# Fitting an antibody to an HxlR-type helix-turn-helix protein

The antibody in this study covered a mostly helical surface on an HTH hxlR-type domain-containing protein from an unclassified Phenylobacterium. That surface mixed positively charged arginine and lysine side chains with small hydrophobic patches and a short loop. All structures and binding outcomes here were predicted by computer, not measured.

The target sequence: MRWGDLAADDCPIARVQSVIGDRWTALILRDALRGVTRFDGFHARLACSRMMVSKRLAHLVECGVLEQRPYQFNPVRYDYLPTERGRALGPILKMMAQWGEAWMPKASQA

The starting antibody Fv: VH: EVQLQQSGPELEKPGASVKISCKASGYTFTDYFMNWVKQSNGKSLEWIGNIDPEFGKISYNQKFKGRATLTVDKSSSTAYMQLKSLTSEDSAVYYCARADSLDQVLDYWGQGTTLTVSS VL: DIQMTQSPASLSASVGETVTITCRASKNIYNALAWYQQKQGKSPQLLVYNALFLAEGVPSRFSGSGSGTQFSLKINSLQPEDFGSYYCQHILSPEKTFGGGTKLEIK

A model of the two together, with the target as the first chain:
Amino acid sequence: MRWGDLAADDCPIARVQSVIGDRWTALILRDALRGVTRFDGFHARLACSRMMVSKRLAHLVECGVLEQRPYQFNPVRYDYLPTERGRALGPILKMMAQWGEAWMPKASQA
Amino acid sequence: EVQLQQSGPELEKPGASVKISCKASGYTFTDYFMNWVKQSNGKSLEWIGNIDPEFGKISYNQKFKGRATLTVDKSSSTAYMQLKSLTSEDSAVYYCARADSLDQVLDYWGQGTTLTVSS
Amino acid sequence: DIQMTQSPASLSASVGETVTITCRASKNIYNALAWYQQKQGKSPQLLVYNALFLAEGVPSRFSGSGSGTQFSLKINSLQPEDFGSYYCQHILSPEKTFGGGTKLEIK
């Protein structure tokens, strides 16, 4: 089951899964919407490998959800910024957070 | 409890500058964007801009670019809006309002600061 | 730039009546719309987010509907505390714009 196969699915939820439907990608997008722009910033906020962060950032750029803006050359380094398409996913992430708060509360009262 | 406490009313002359403050309490100041909104004649609402207090990114409404300056002081959890080259058209009530970074909805508003610009 | 057209500009109604306020976007904004209530002499307060969902503490007699370019706020069985001004706002692009407002007055 490949992510690219989901992008062509008849089901629009499946097509969205091709963008954010893994363990890390929605969290990277959350942090980009929060204002994180640099690779080390994304990596510092997640418990996953640098390779995983790199692949997910590249994936979000390929999907048109983030765009790259060089801030350095030799070697080239990028800021990653939300596009209009990426910002339109923000309300969906907000609803996911609200569902999690209602149905999967932290054990703060434990 | 989330509270946004704005500085008091301002009376200024044309050509002057003003700086309005918005002190936040009851939440982690750096987790939300701070927005500024102008209300003219008790009716029209105009978005002035916002600032990300964690990373310092600022966005402005084109109408206010060059005249408005947004800043924050993280240590006091306070946001500021400076407006220069005042004219009588700047007489209005100015609000700060915080936004969730995910949906950009203005969920808590300050009490407003009245600015009067008179010759 | 996305323009928000809100109607009516003013509305008179009696306690107990049901009213509807509409908001139209100049382009598809999906469900990225909020409604705010401003009582006389007070700051605006969030009423509805993401077109459909009531903010915490908002009575169930309020409801939001719509998607795309057409949105409505409905107030069932008006109460005295509901009179004031109502504003829509899109939340999609970096520059945010408000509707022109609707002043709801007691008849």

The prefixes H: and L: mark the antibody's heavy and light chains, each numbered sequentially, and residues without a prefix belong to the target. Each trial made a single replacement in the current lead, the best design up to that point.

## The heavy-chain loops around Arg34

The first trial changed H:serine 101 to tyrosine in CDR-H3, where the serine rested against Arg34. This rendered the antibody neither more nor less potent in predicted binding, so the starting design remained the lead. The ring reached Arg30 and Leu33 as well, but H:Glu54 lost its salt bridges to Arg34 and Arg45, and H:Leu102 lost touch with Arg30. Gains and losses may have cancelled.

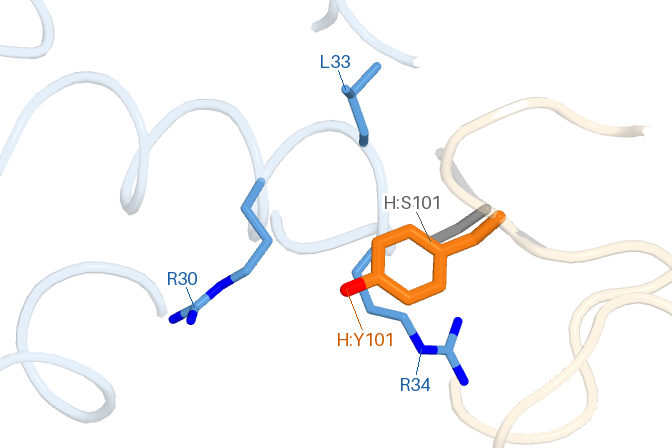
H:serine 101 to tyrosine beside Arg30, Leu33 and Arg34, with the old side chain in gray, the new one in orange and target residues in blue. The close-ups each come from a single predicted structure, whose polar contacts are dashed; the text counts only contacts that most of the models share.

Next came H:glycine 56 to aspartate, at a CDR-H2 position with no lasting target contact. The modelled grip stayed as it was. The aspartate found no partner either, probably lying too far from the target's positive charges to use them.

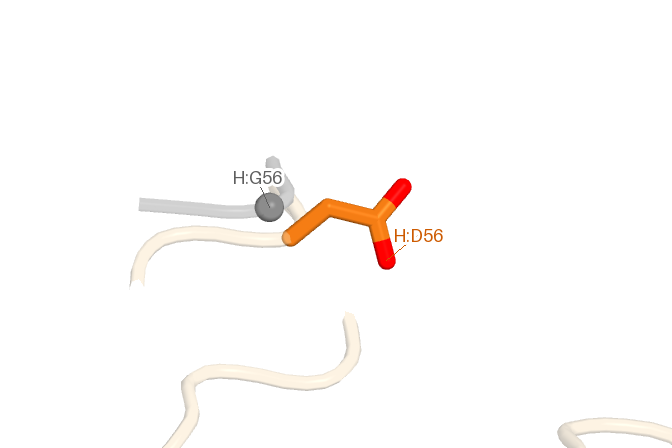
H:glycine 56 to aspartate, with no target residue near enough to be drawn.

In CDR-H1, H:aspartate 31 to phenylalanine replaced a residue that only grazed Arg34. The prediction: a far worse binder. The variant could not be placed on the target with confidence, so the cause was uncertain, though a bulky, nonpolar ring may have been a poor fit at this polar edge.

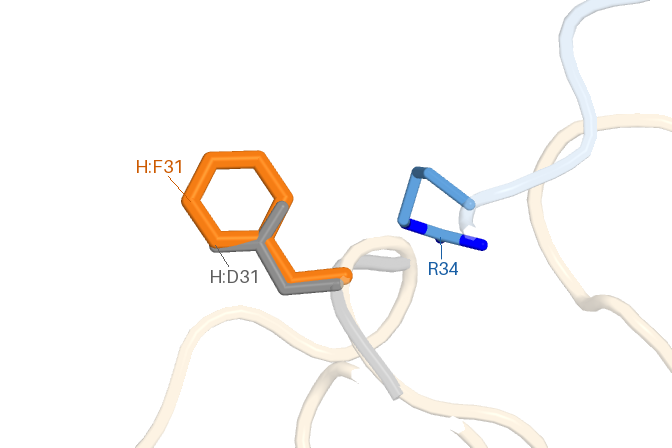
H:aspartate 31 to phenylalanine near Arg34, with the variant overlaid on the earlier design's pose.

## The light chain along the target's helices

L:alanine 32 to methionine altered a CDR-L1 residue that had no steady contact with the target. The replacement was predicted to benefit binding, and it entered the current lead. Methionine lay against Arg87, Ala88 and Pro91, and L:Tyr30 gained a hydrogen bond to Glu84, although H:Glu54 lost both salt bridges. The long, flexible side chain probably filled space that alanine had left empty.

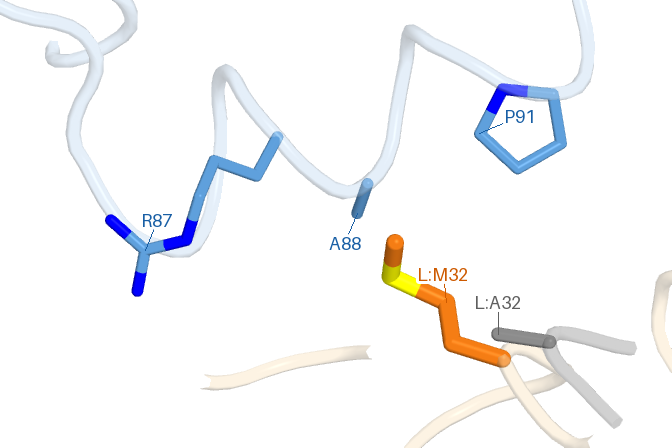
L:alanine 32 to methionine beside Arg87, Ala88 and Pro91.

L:tyrosine 49 to valine replaced a framework residue that was hydrogen-bonded to Gln98. This variant was no different from the current lead in computed binding, and it was not kept. Valine made no steady contact, and the links from L:Tyr30 to Glu84 and L:Met32 to Arg87 lapsed, while H:Leu102 picked up Gly90. The bond to Gln98 was apparently dispensable.

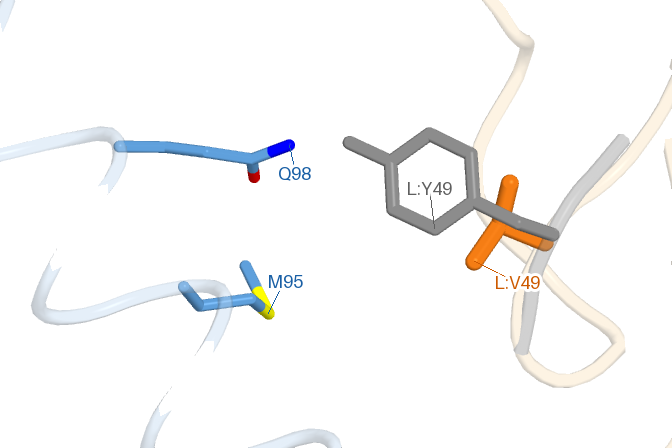
L:tyrosine 49 to valine near Met95 and Gln98.

## The heavy chain facing Lys94 and Arg34

In CDR-H3, H:aspartate 103 to glycine removed a side chain that touched Pro91 and formed a salt bridge with Lys94. It rendered the antibody far less potent in predicted binding. No reliable pose emerged. Glycine offered neither charge nor side-chain contact, and it may also have made the loop too flexible.

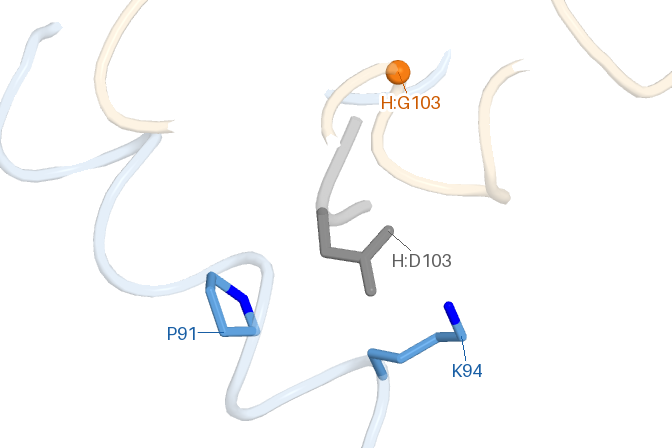
H:aspartate 103 to glycine near Pro91 and Lys94, with the variant overlaid on the earlier design's pose.

The antibody was then altered by H:phenylalanine 33 to tyrosine, at a CDR-H1 position that brushed Leu33 and Arg34. Its modelled grip loosened. Tyrosine brushed the same residues, so the contacts did not explain why an added hydroxyl was costly.

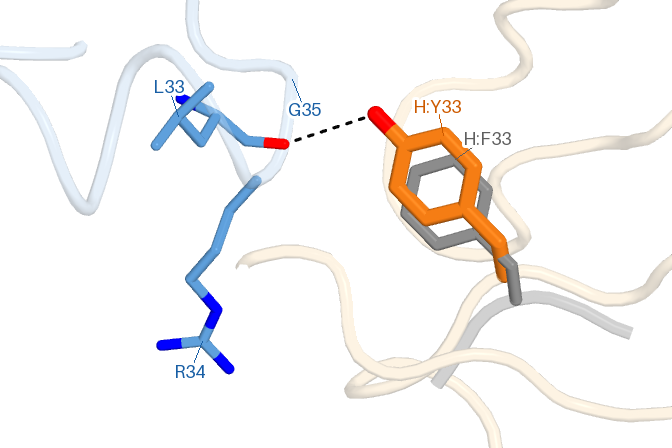
H:phenylalanine 33 to tyrosine near Leu33, Arg34 and Gly35.

H:aspartate 31 to glutamine revisited the residue that lightly touched Arg34. The prediction: no change in binding, and the aspartate stayed. The glutamine's backbone hydrogen-bonded to Arg34, H:Glu54 regained its salt bridges, and L:Tyr49 leaned on Gln98. Together with the phenylalanine result, this suggested that the position preferred a polar side chain but did not need a charge.

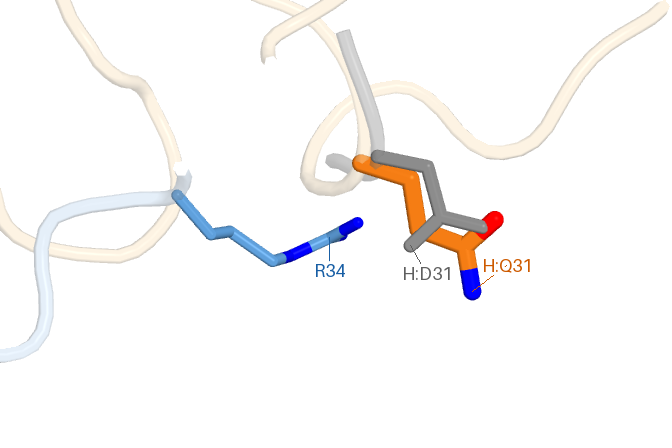
H:aspartate 31 to glutamine beside Arg34.

H:aspartate 103 to methionine put a neutral chain in place of the acid that met Pro91 and paired with Lys94. It was predicted to be detrimental to binding. Methionine touched both residues but could not form the salt bridge. H:Leu102 traded Arg30 for Gly90, and the contacts of L:Tyr30 with Glu84 and L:Met32 with Arg87 disappeared. Nonpolar contact seemed an incomplete substitute for the charge pair.

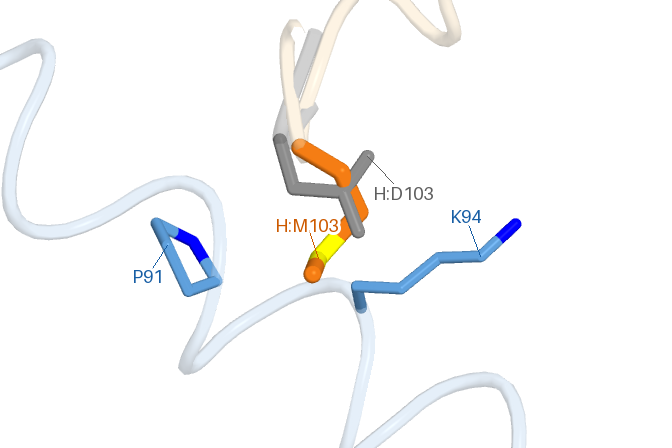
H:aspartate 103 to methionine beside Pro91 and Lys94.

## CDR-L1 at Glu84

L:tyrosine 30 to histidine replaced a ring that lay against Glu84 and hydrogen-bonded to it. The variant matched the current lead in computed binding and was set aside. The shorter histidine held no steady contact, which suggested that this bond had contributed little.

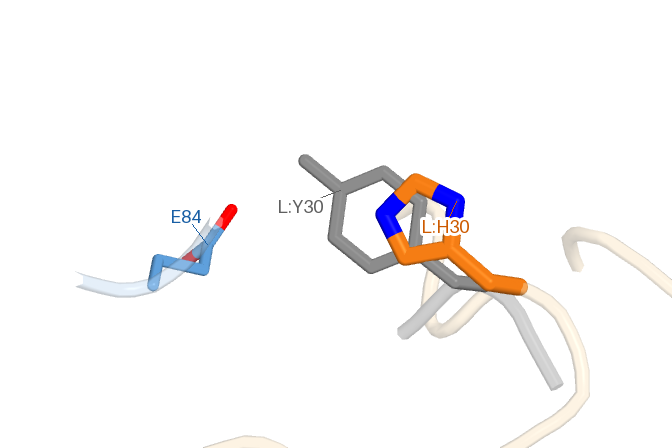
L:tyrosine 30 to histidine near Glu84.

## CDR-H2 and CDR-H3 across the site

H:aspartate 52 to asparagine neutralized a CDR-H2 residue that formed a salt bridge with Arg34. This rendered the antibody more potent in predicted binding, and the variant became the current lead. Asparagine hydrogen-bonded to the backbone of Arg34. H:Glu54 recovered its salt bridges to Arg34 and Arg45 and L:Tyr49 met Lys94, while H:Phe55 left Arg34 and H:Leu102 left Leu33. An amide can donate a hydrogen bond to a backbone carbonyl, which a charged aspartate cannot, and that may have been its advantage.

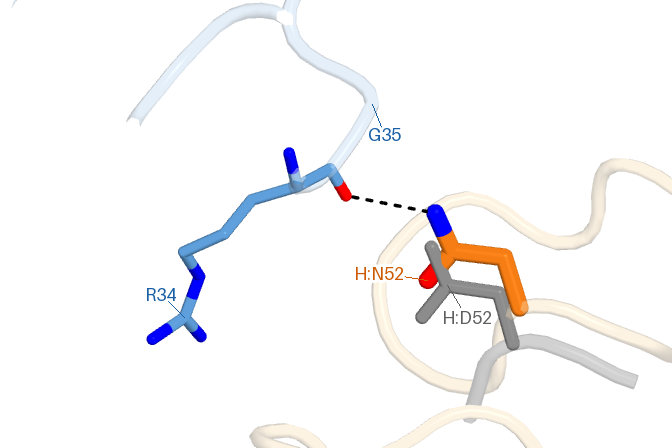
H:aspartate 52 to asparagine beside Arg34 and Gly35.

Another trial changed H:aspartate 103 to tryptophan, at the residue still touching Pro91 and salt-bridged to Lys94. The modelled grip loosened greatly. The large ring touched Pro91, Lys94 and Gln98, and contacts shifted across both chains, but the salt bridge was gone. Every replacement tried here lacked the negative charge, making its loss the likeliest common cause, and tryptophan's bulk may have added to the cost.

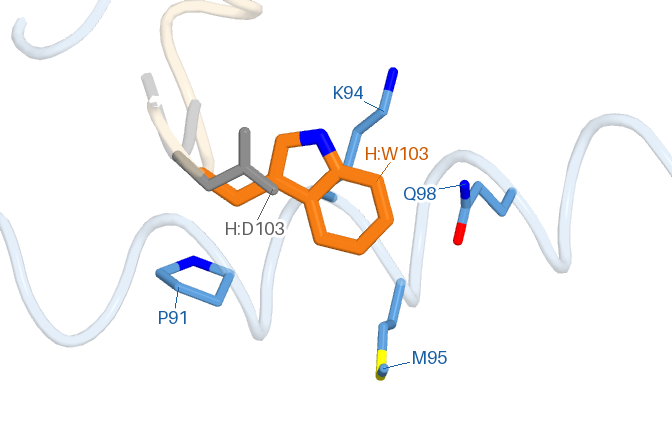
H:aspartate 103 to tryptophan among Pro91, Lys94, Met95 and Gln98.

H:serine 101 to lysine returned to the small residue resting against Arg34. The prediction: a better binder, which took over as the current lead. Lysine lay against Arg34 and hydrogen-bonded to its backbone, despite bringing like charges close together. H:Leu102 regained Leu33, while H:Phe33 lost its contact with Arg34. Since tyrosine had added surface here without benefit, the backbone bond was the more plausible source of the gain.

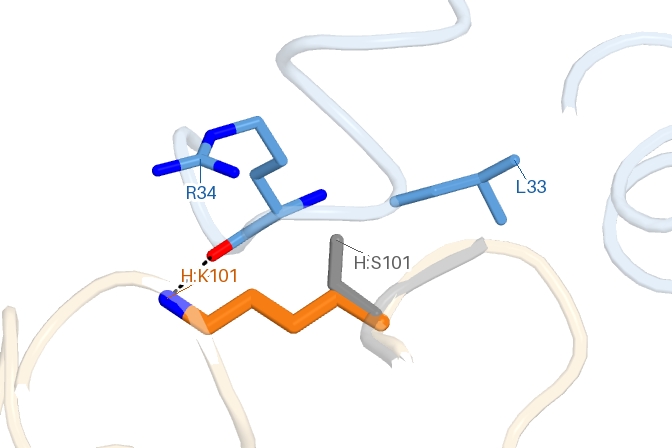
H:serine 101 to lysine beside Leu33 and Arg34.

## The rim at Arg87 and Leu81

In CDR-L3, L:proline 94 to isoleucine replaced a residue nestled against Arg87. It was predicted to be neutral for binding, and the proline stayed. Isoleucine only skimmed Arg87, so close contact here seemed to matter little.

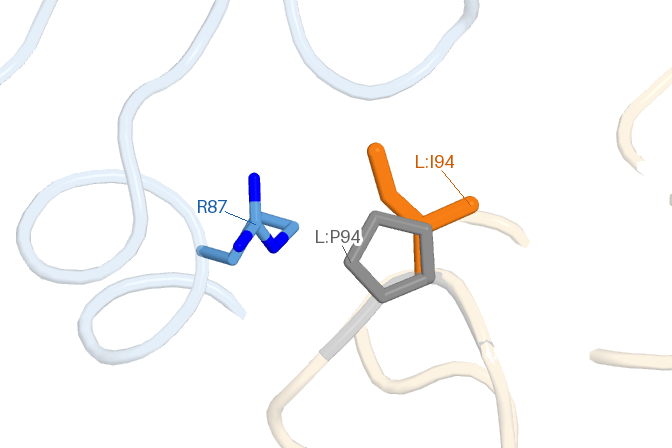
L:proline 94 to isoleucine near Arg87.

H:lysine 57 to arginine changed a CDR-H2 residue in faint contact with Leu81. This variant was no different from the current lead in computed binding and was not adopted. Arginine hydrogen-bonded to the backbone of Gly35, perhaps in too exposed a spot to improve on bonding with water.

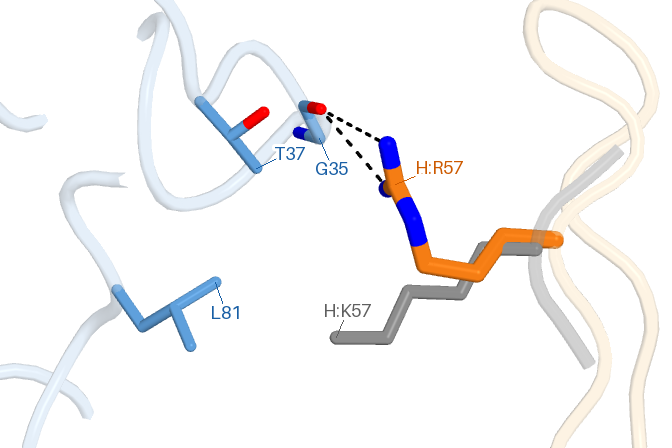
H:lysine 57 to arginine near Gly35, Thr37 and Leu81.

## The whole interface

The best design combined L:alanine 32 to methionine, H:aspartate 52 to asparagine and H:serine 101 to lysine. It was predicted to bind far better than the starting antibody, with a confidently modelled interface.

Its sequence: VH: EVQLQQSGPELEKPGASVKISCKASGYTFTDYFMNWVKQSNGKSLEWIGNINPEFGKISYNQKFKGRATLTVDKSSSTAYMQLKSLTSEDSAVYYCARADKLDQVLDYWGQGTTLTVSS VL: DIQMTQSPASLSASVGETVTITCRASKNIYNMLAWYQQKQGKSPQLLVYNALFLAEGVPSRFSGSGSGTQFSLKINSLQPEDFGSYYCQHILSPEKTFGGGTKLEIK

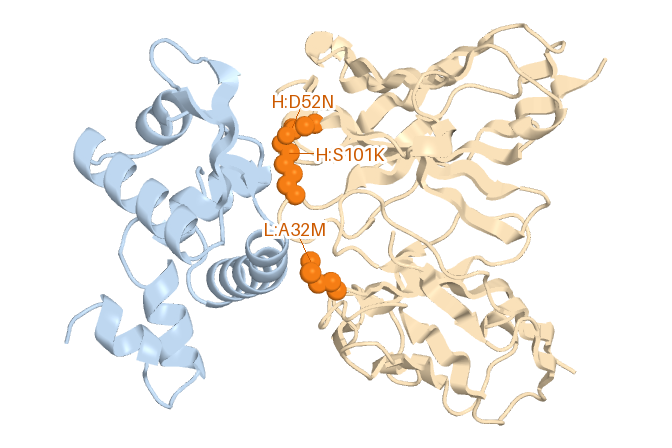
The final complex, with the target in pale blue, the antibody in pale orange and the side chains that differ from the start as orange spheres.

## What this target wanted

The predictions favored a negative charge at H:103, facing Lys94, and hydrogen-bond donors at H:52 and H:101 that could reach the backbone of Arg34. They also favored a long, flexible hydrophobic side chain at L:32, against Arg87, Ala88 and Pro91.

Other residues held contacts in the final model but were never varied. H:Leu102 sat among Arg30, Leu33, Leu93 and Lys94, and H:Phe55 covered Gly35 and Val36. H:Asp100 paired with Lys94, H:Glu54 with Arg45 and L:Lys27 with Glu84.

The predictions argued against removing the acid at H:103, placing phenylalanine at H:31 or adding a hydroxyl to H:Phe33. The replacements tried at H:56, H:57, L:30, L:49 and L:94 made little difference. Charge matching alone was a poor guide in these models: Lys94 was best met by an acid, whereas Arg34 was better served by trading one salt bridge for a bond to its backbone.